Reading a minibinder interface on a SiaC family protein

How does a small helical protein grip a surface that is partly oily and partly charged? This site on the SiaC family regulatory phosphoprotein of Reichenbachiella sp. mixes leucines and a tryptophan with acidic, basic and hydroxyl side chains. A binder has to cover the nonpolar parts without stranding polar groups away from water.

Target sequence: MLRNHLQAIDAYKLRSYMIEETSTTPFAGISVIDNSLLIQGQIYLSLKMSAFRTKVLELLDSYYNHGNRLKKIRIDLDIMETGSLGWIYQVLTKVWSERSALEEVEIIWYYDREHLGGLREGQKISSRSGIPMTFISKS

Starting minibinder, 89 residues: MTRAEKIEKLRSGVQEVADAIEKVKAMKANGDPDAYRLADDVEFFIKSLLVSVKDINKESTEGTEELKALLEAYLKEIRQLKKEIKAMQ

The two are predicted to dock like this:
């Protein structure tokens, strides 16, 4: 009973930190249970992706303003075009700058072994930003 | 994507910018509180398209010169619109 009550409260708050996937923009959501952000789906070079950037940054502001701190971010993006990743720099820089001095944030970048361009883009972002990342093959 | 496909997608993006700038102008005229946010999104999109132009131009600038010039002009325009919208707040 208590476990289910706590799970219901956490599930309710999880919906408050969610941006639903669309045909042209990925999913982004923060689990308040484990304080992890997932960004998952396909990305394109489009105005809608620029708007998605703004929504993610606002979602993070709301999350931090409620006194929360992320422990983990998972980036699981399927299609990446040159020029389509600029928004991710802003998101990752924000997450990194807001990290707790007492708790490191783990940044996980998933890639497909059949499409190594995704790995190379993640490595470039890590190198340029100085933000350490863990790279995990999903294939 | 082939180079030709990248250029066609770039052309579509430039048209999307043009349409969005007209929307920003309309929102500004109506005092829409979201005008600045859309303008900021448009500015970011233009910068992203210019990154794509740089990638396409690594081998040749053929076919992108007019699109690049349009994007640079739109960037100046959206930046001016942002200043004007901010001044109204």
């Amino acid at each position: 009973m208590l476990r289910n009550h706590l799970q219901a409260i956490d599930a309710y708050k999880l919906r408050s930190y969610m941006i639903e996937e669309t045909s042209t923009t990925p999913f982004a959501g923060i689990s308040v249970i484990d304080n992890s952000l997932l960004i998952q789906g396909q990305i394109y070079l489009s105005l809608k992706m620029s708007a998605f950037r703004t929504k993610v940054l606002e979602l993070l502001d709301s999350y931090y303003n409620h006194g929360n701190r992320l422990k983990k971010i998972r980036i699981d993006l399927d299609i990446m075009e040159t020029g389509s990743l600029g928004w991710i720099y802003q998101v990752l820089t924000k997450v990194w700058s807001e990290r707790s001095a007492l708790e490191e944030v783990e940044i996980i970048w998933y890639y497909d072994r059949e499409h190594l361009g995704g790995l190379r883009e993640g490595q470039k972002i890590s190198s340029r930003s100085g933000i350490p990342m863990t790279f995990i093959s999903k294939s | 994507m082939t180079r030709a496909e990248k250029i066609e997608k770039l052309r579509s993006g430039v048209q999307e910018v043009a349409d969005a700038i007209e929307k920003v102008k309309a929102m500004k005229a109506n005092g829409d509180p979201d005008a600045y946010r859309l303008a900021d999104d448009v500015e970011f999109f233009i910068k992203s398209l210019l990154v794509s132009v740089k990638d396409i131009n690594k081998e040749s600038t053929e076919g992108t010169e007019e699109l690049k010039a349009l994007l640079e002009a739109y960037l100046k325009e959206i930046r001016q619109l942002k200043k004007e919208i901010k001044a109204m707040q």

Every structure and outcome here is computed, and none comes from a binding experiment. Each mutant is compared with the parent, the best design up to that point, and all substitutions are in the binder.

1. Problem: What does p.Asp41Ile do in helix 2? Solution: It is predicted to diminish binding sharply. Asp41 lies against the target's Ser50 and Ala51, forms a salt bridge with Arg53 and hydrogen-bonds to Thr54. Isoleucine can make neither polar interaction, which may be why the mutant has no reliable pose.

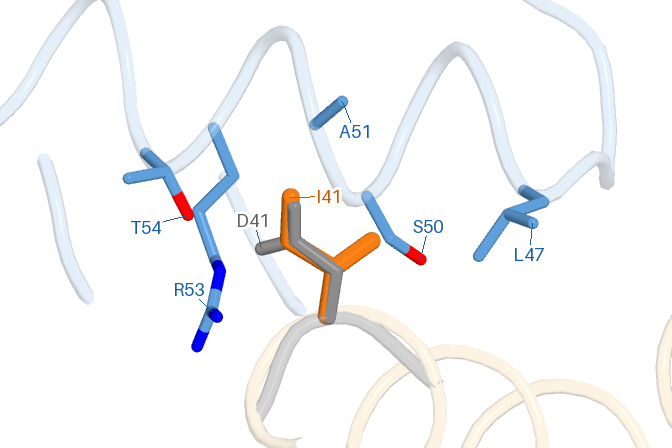
The p.Asp41Ile site, overlaid on the parent's pose, with the old side chain gray, the new one orange and target Ser50, Ala51, Arg53 and Thr54 blue. These views use one predicted model apiece and draw its polar contacts as dashes; some don't hold up in repeat predictions, and the text doesn't count them.

2. Problem: How does p.Val51His fare in the same helix? Solution: It scores about level with the parent, which stays. Histidine rests on the target's Gly83 just as valine does, suggesting room for a larger, more polar group but no reward for one.

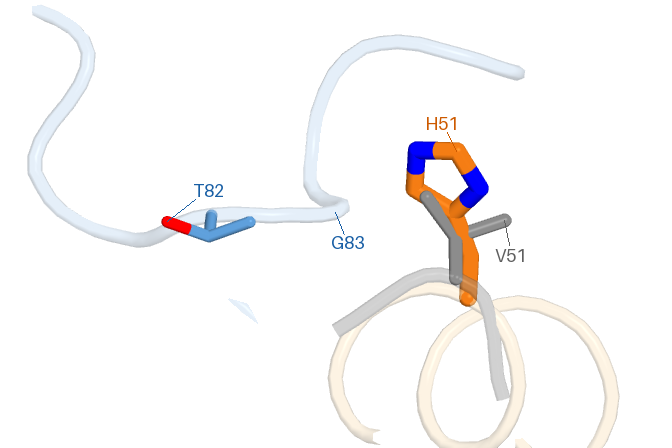
The p.Val51His site beside target Thr82 and Gly83.

3. Problem: What follows from p.Asp40Phe in helix 2? Solution: The mutant scores far below the parent. Asp40 pairs with the target's Arg53, whereas the phenylalanine version cannot be placed with confidence. An uncharged ring seems a poor replacement for that salt bridge.

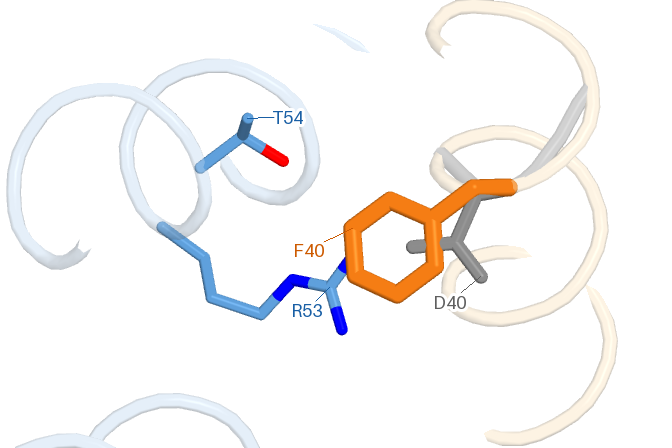
The p.Asp40Phe site, overlaid on the parent's pose, near target Arg53 and Thr54.

4. Problem: In helix 1, what is the effect of p.Glu16Arg? Solution: Predicted binding falls steeply. Glu16 leans on the target's Leu47 and hydrogen-bonds to its backbone. Arginine reverses the charge and cannot act as the same hydrogen-bond acceptor, a plausible reason why no dependable pose emerges.

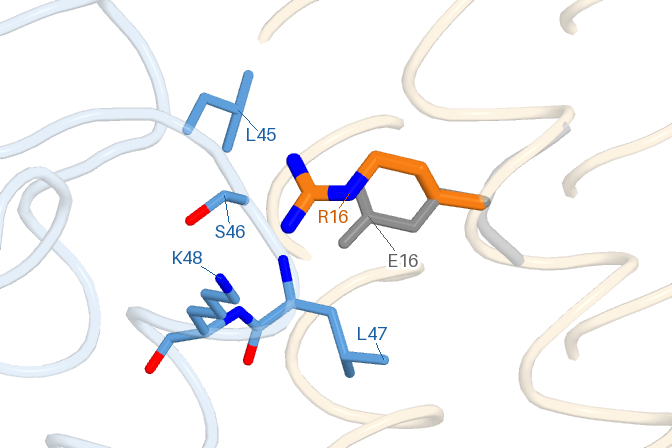
The p.Glu16Arg site, overlaid on the parent's pose, with target Leu45 through Lys48.

5. Problem: Where does p.Val42His, in helix 2, leave the design? Solution: It scores far below the parent, and its placement is uncertain. Val42 only grazes the target's Leu47, so lost contact explains little. A bulkier, polar ring may crowd that leucine or the binder's own helices.

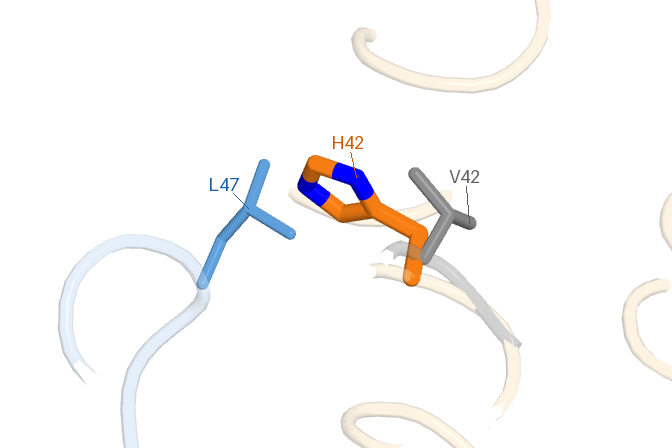
The p.Val42His site, overlaid on the parent's pose, near target Leu47.

6. Problem: What comes of p.Leu50Phe in helix 2? Solution: It is predicted to boost binding, and this mutant becomes the parent. Neither side chain keeps in contact with the target, so the contacts offer no explanation. Better packing within the binder is one possibility.

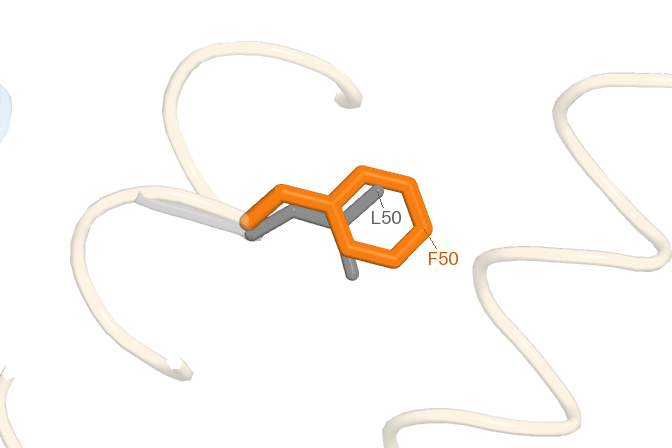
The p.Leu50Phe site, with no target residue close enough to draw.

7. Problem: How does p.Asp41Gly compare with the parent? Solution: It scores far lower. The binder adopts a different pose, in which Gly41 merely brushes the target's Tyr12 and Lys13, having left Ser50, Ala51, Arg53 and Thr54. Like isoleucine, glycine lacks the carboxylate, which suggests that this group helps fix the binder in place.

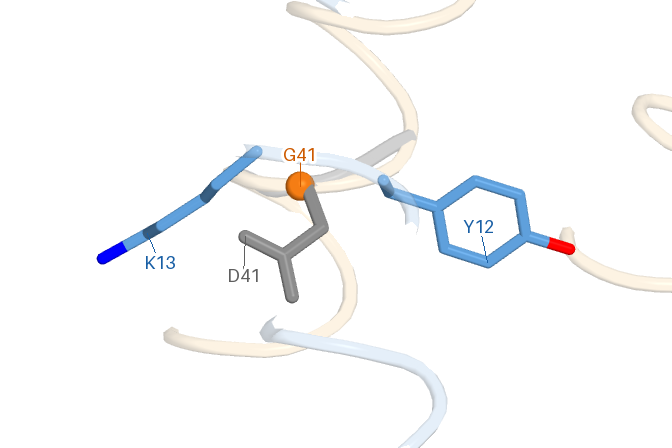
The p.Asp41Gly site, with the parent laid onto the mutant's pose, near target Tyr12 and Lys13.

8. Problem: What happens with p.Glu16Gln? Solution: This substitution is predicted to diminish binding greatly, leaving no trustworthy pose. Glutamine has nearly the shape of glutamate but no charge. Taken with the arginine result, this implies that the hydrogen bond to the backbone of target Leu47 depends on a carboxylate.

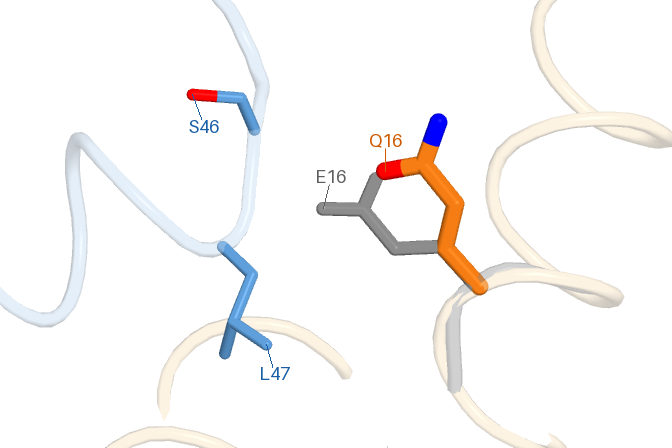
The p.Glu16Gln site, overlaid on the parent's pose, beside target Ser46 and Leu47.

9. Problem: What does p.Asp55Leu bring to helix 2? Solution: It brings a large drop in predicted binding and an unresolved pose. Asp55 sits against the target's Thr82 with no steady hydrogen bond or salt bridge, so the contact hardly accounts for the loss. This spot may favor a small polar group.

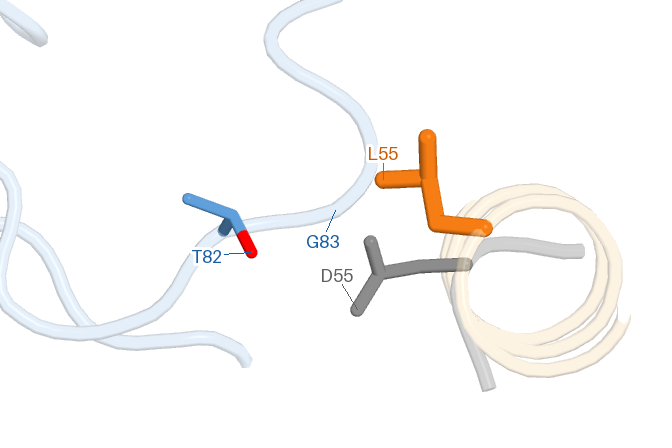
The p.Asp55Leu site with target Thr82 and Gly83.

10. Problem: How does the design respond to p.Ala20Arg in helix 1? Solution: It scores far below the parent and cannot be positioned reliably. Ala20 lies just within reach of the target's Leu47. A long, positive side chain may not fit there, and could be repelled by the target's neighboring Lys48.

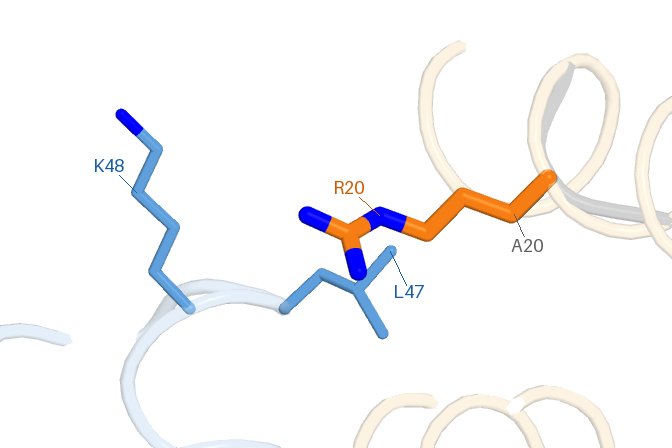
The p.Ala20Arg site, overlaid on the parent's pose, near target Leu47 and Lys48.

11. Problem: What is the result of p.Leu38Lys in helix 2? Solution: Binding is predicted to diminish heavily. Both side chains make only glancing contact with the target's Leu47, so the contacts leave the result unexplained. Lysine may put a charge where nonpolar packing is needed.

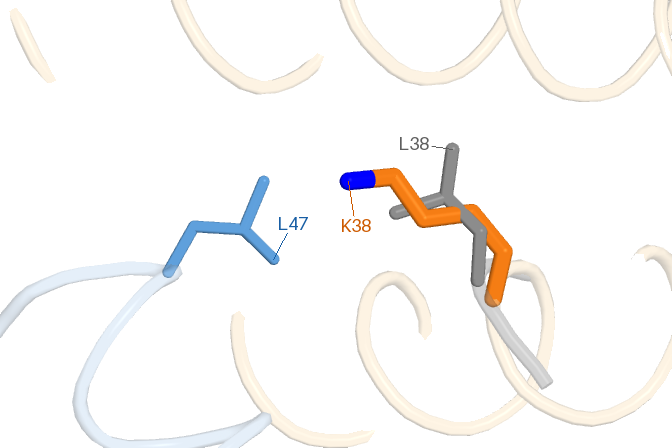
The p.Leu38Lys site near target Leu47.

12. Problem: In helix 3, what does p.Ala69Lys do? Solution: The mutant scores above the parent and replaces it, carrying Phe50 along. Neither alanine nor lysine has a lasting contact with the target. Any benefit is presumably indirect, perhaps through the binder's surface charge.

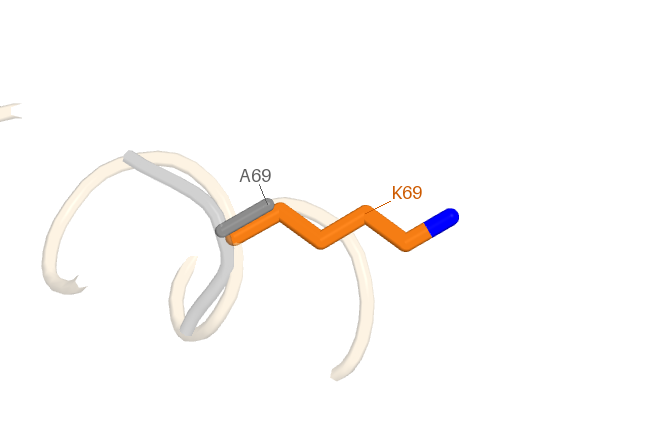
The p.Ala69Lys site, with no target residue in drawing range.

13. Problem: How does p.Ser52Glu perform in helix 2? Solution: It scores far below the parent. Ser52 skims the target's Leu45 and Thr82, while glutamate presses on Leu45 and hydrogen-bonds to the backbone of Gly83. The backbone hydrogen bond to target Ser50 shifts from binder Asp41 to Phe45, and binder Asp55 leaves target Thr82. Burying a charge against a leucine may cost more than the new contacts repay.

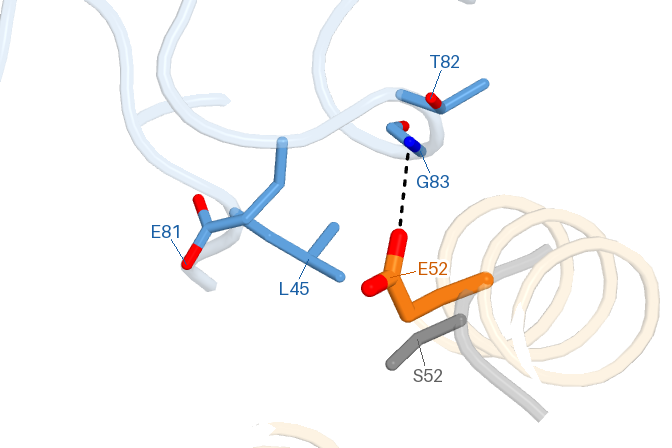
The p.Ser52Glu site among target Leu45, Glu81, Thr82 and Gly83.

14. Problem: What about p.Val51Pro? Solution: A severe loss of binding is predicted. The contact with the target's Gly83 disappears, binder Arg37 stops resting on target Thr54, and binder Asp55 parts from target Thr82. Since histidine is tolerated here, the likely cause is proline distorting helix 2, as it lacks the backbone NH that a helix uses.

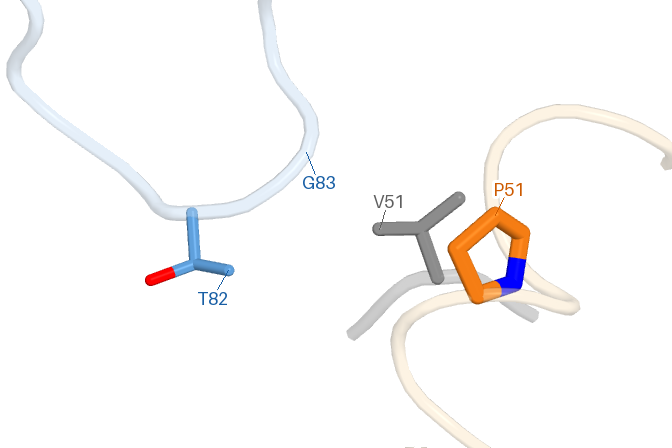
The p.Val51Pro site beside target Thr82 and Gly83.

15. Problem: What difference does p.Phe45Tyr make in helix 2? Solution: It scores far beneath the parent, with no convincing pose. Phe45 nestles against the target's Leu45, Ser46 and Leu47. Tyrosine adds only a hydroxyl, so the fit probably leaves that group without space or a partner.

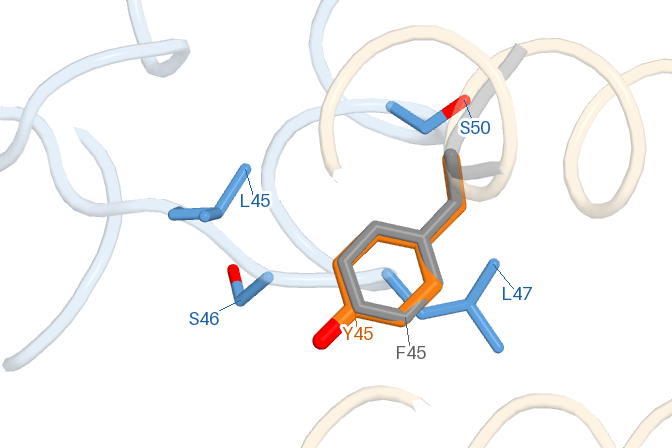
The p.Phe45Tyr site, overlaid on the parent's pose, with target Leu45, Ser46, Leu47 and Ser50.

16. Problem: How does p.Lys9Asn play out in helix 1? Solution: It is predicted to diminish binding. Lys9 lies along the target's Glu81 and forms a salt bridge with it, whereas asparagine offers only a hydrogen bond. Binder Asp41 also loses its backbone hydrogen bond to target Ser50. A short, neutral amide appears to be only a partial substitute for lysine.

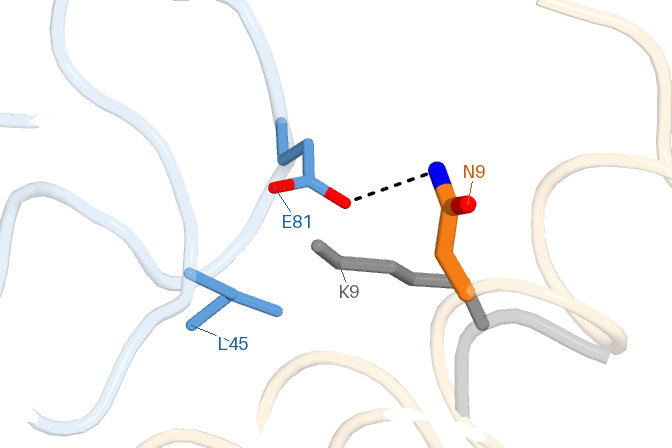
The p.Lys9Asn site near target Leu45 and Glu81.

17. Problem: What does p.Phe44Met change in helix 2? Solution: The mutant scores far below the parent. Phe44 spans the target's Ser50, Arg53, Gly86 and Trp87, but methionine keeps only Ser50 and Arg53. The backbone hydrogen bond to target Ser50 again moves from binder Asp41 to Phe45. A broad ring seems necessary to cover this patch.

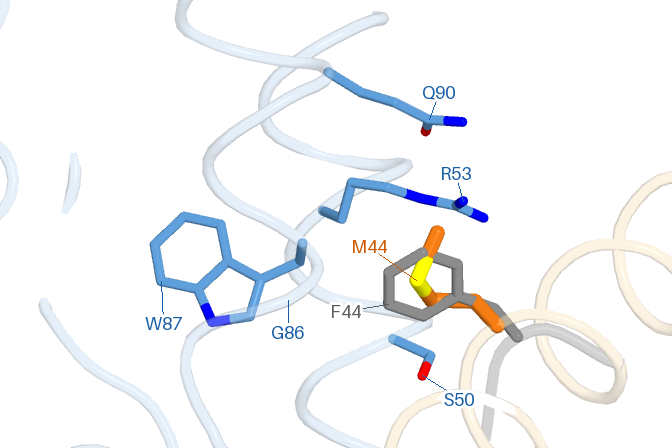
The p.Phe44Met site with target Ser50, Arg53, Gly86, Trp87 and Gln90.

18. Problem: Where does p.Lys23Gln, in helix 1, stand? Solution: Predicted binding is essentially unchanged, and the parent is kept. Neither residue engages the target consistently, so the charge here seems to matter little.

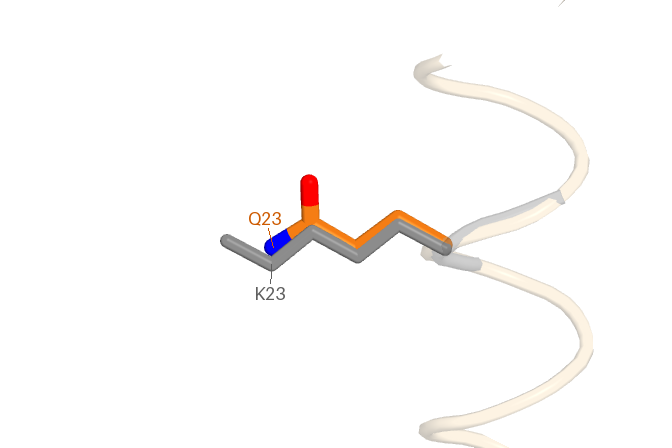
The p.Lys23Gln site, with no target residue near enough to show.

19. Problem: What is the effect of p.Ser52Phe? Solution: It is predicted to boost binding, and the substitution is kept. Phenylalanine settles onto the target's Leu45 and Thr82, which serine only skims. Binder Lys9 now also touches target Leu45 and hydrogen-bonds to its backbone. Given the glutamate result, this space appears to reward nonpolar bulk rather than size alone.

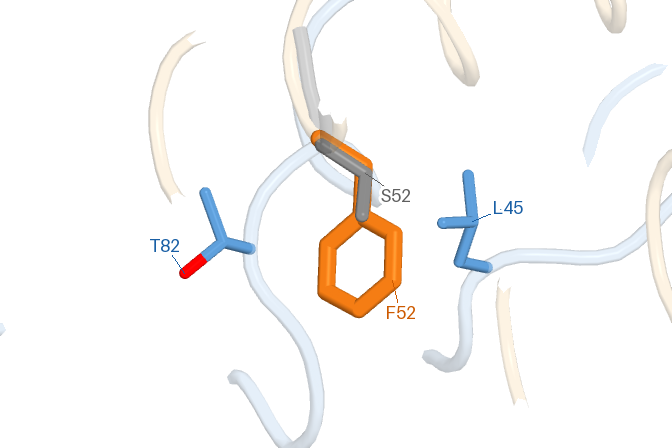
The p.Ser52Phe site with target Leu45 and Thr82.

The best design overall is p.Leu50Phe/p.Ser52Phe/p.Ala69Lys. It scores far above the starting binder, and its interface is predicted with confidence.

Final sequence: MTRAEKIEKLRSGVQEVADAIEKVKAMKANGDPDAYRLADDVEFFIKSLFVFVKDINKESTEGTEELKKLLEAYLKEIRQLKKEIKAMQ

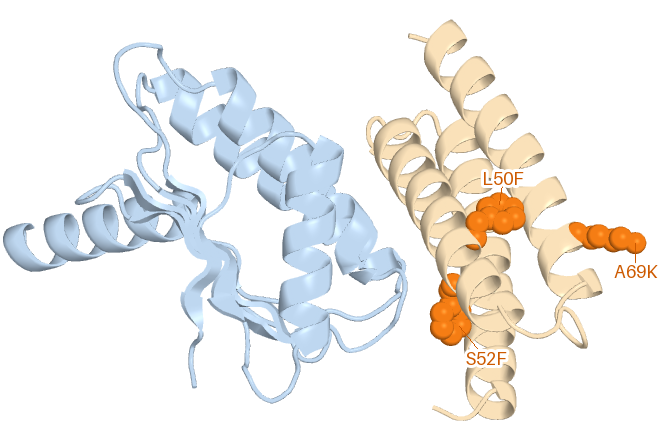
The final complex, with the target pale blue, the binder pale orange and the side chains that differ from the start as orange spheres.

What does this target want from a binder? The predictions favor aromatic rings on helix 2: Phe44 over the target's Gly86 and Trp87, Phe45 against its Leu45 to Leu47 stretch, and Phe52 on its Leu45 and Thr82. They also favor well-placed charges, with binder Asp40 and Asp41 at target Arg53, binder Glu16 at the backbone of target Leu47, and binder Lys9 at target Glu81. Binder Asp55 is worth keeping, and Phe50 and Lys69 help without steady target contact. Binder Arg37, paired with target Glu58, and binder Leu49, on target Leu45, join the interface but remain untested.

The predictions argue against removing those carboxylates, trading Phe44 for a flexible chain, adding a hydroxyl to Phe45, or putting an acid at binder position 52 or proline at 51. Binder Ala20, Leu38 and Val42, which border target Leu47, are best left nonpolar, light as their contacts are.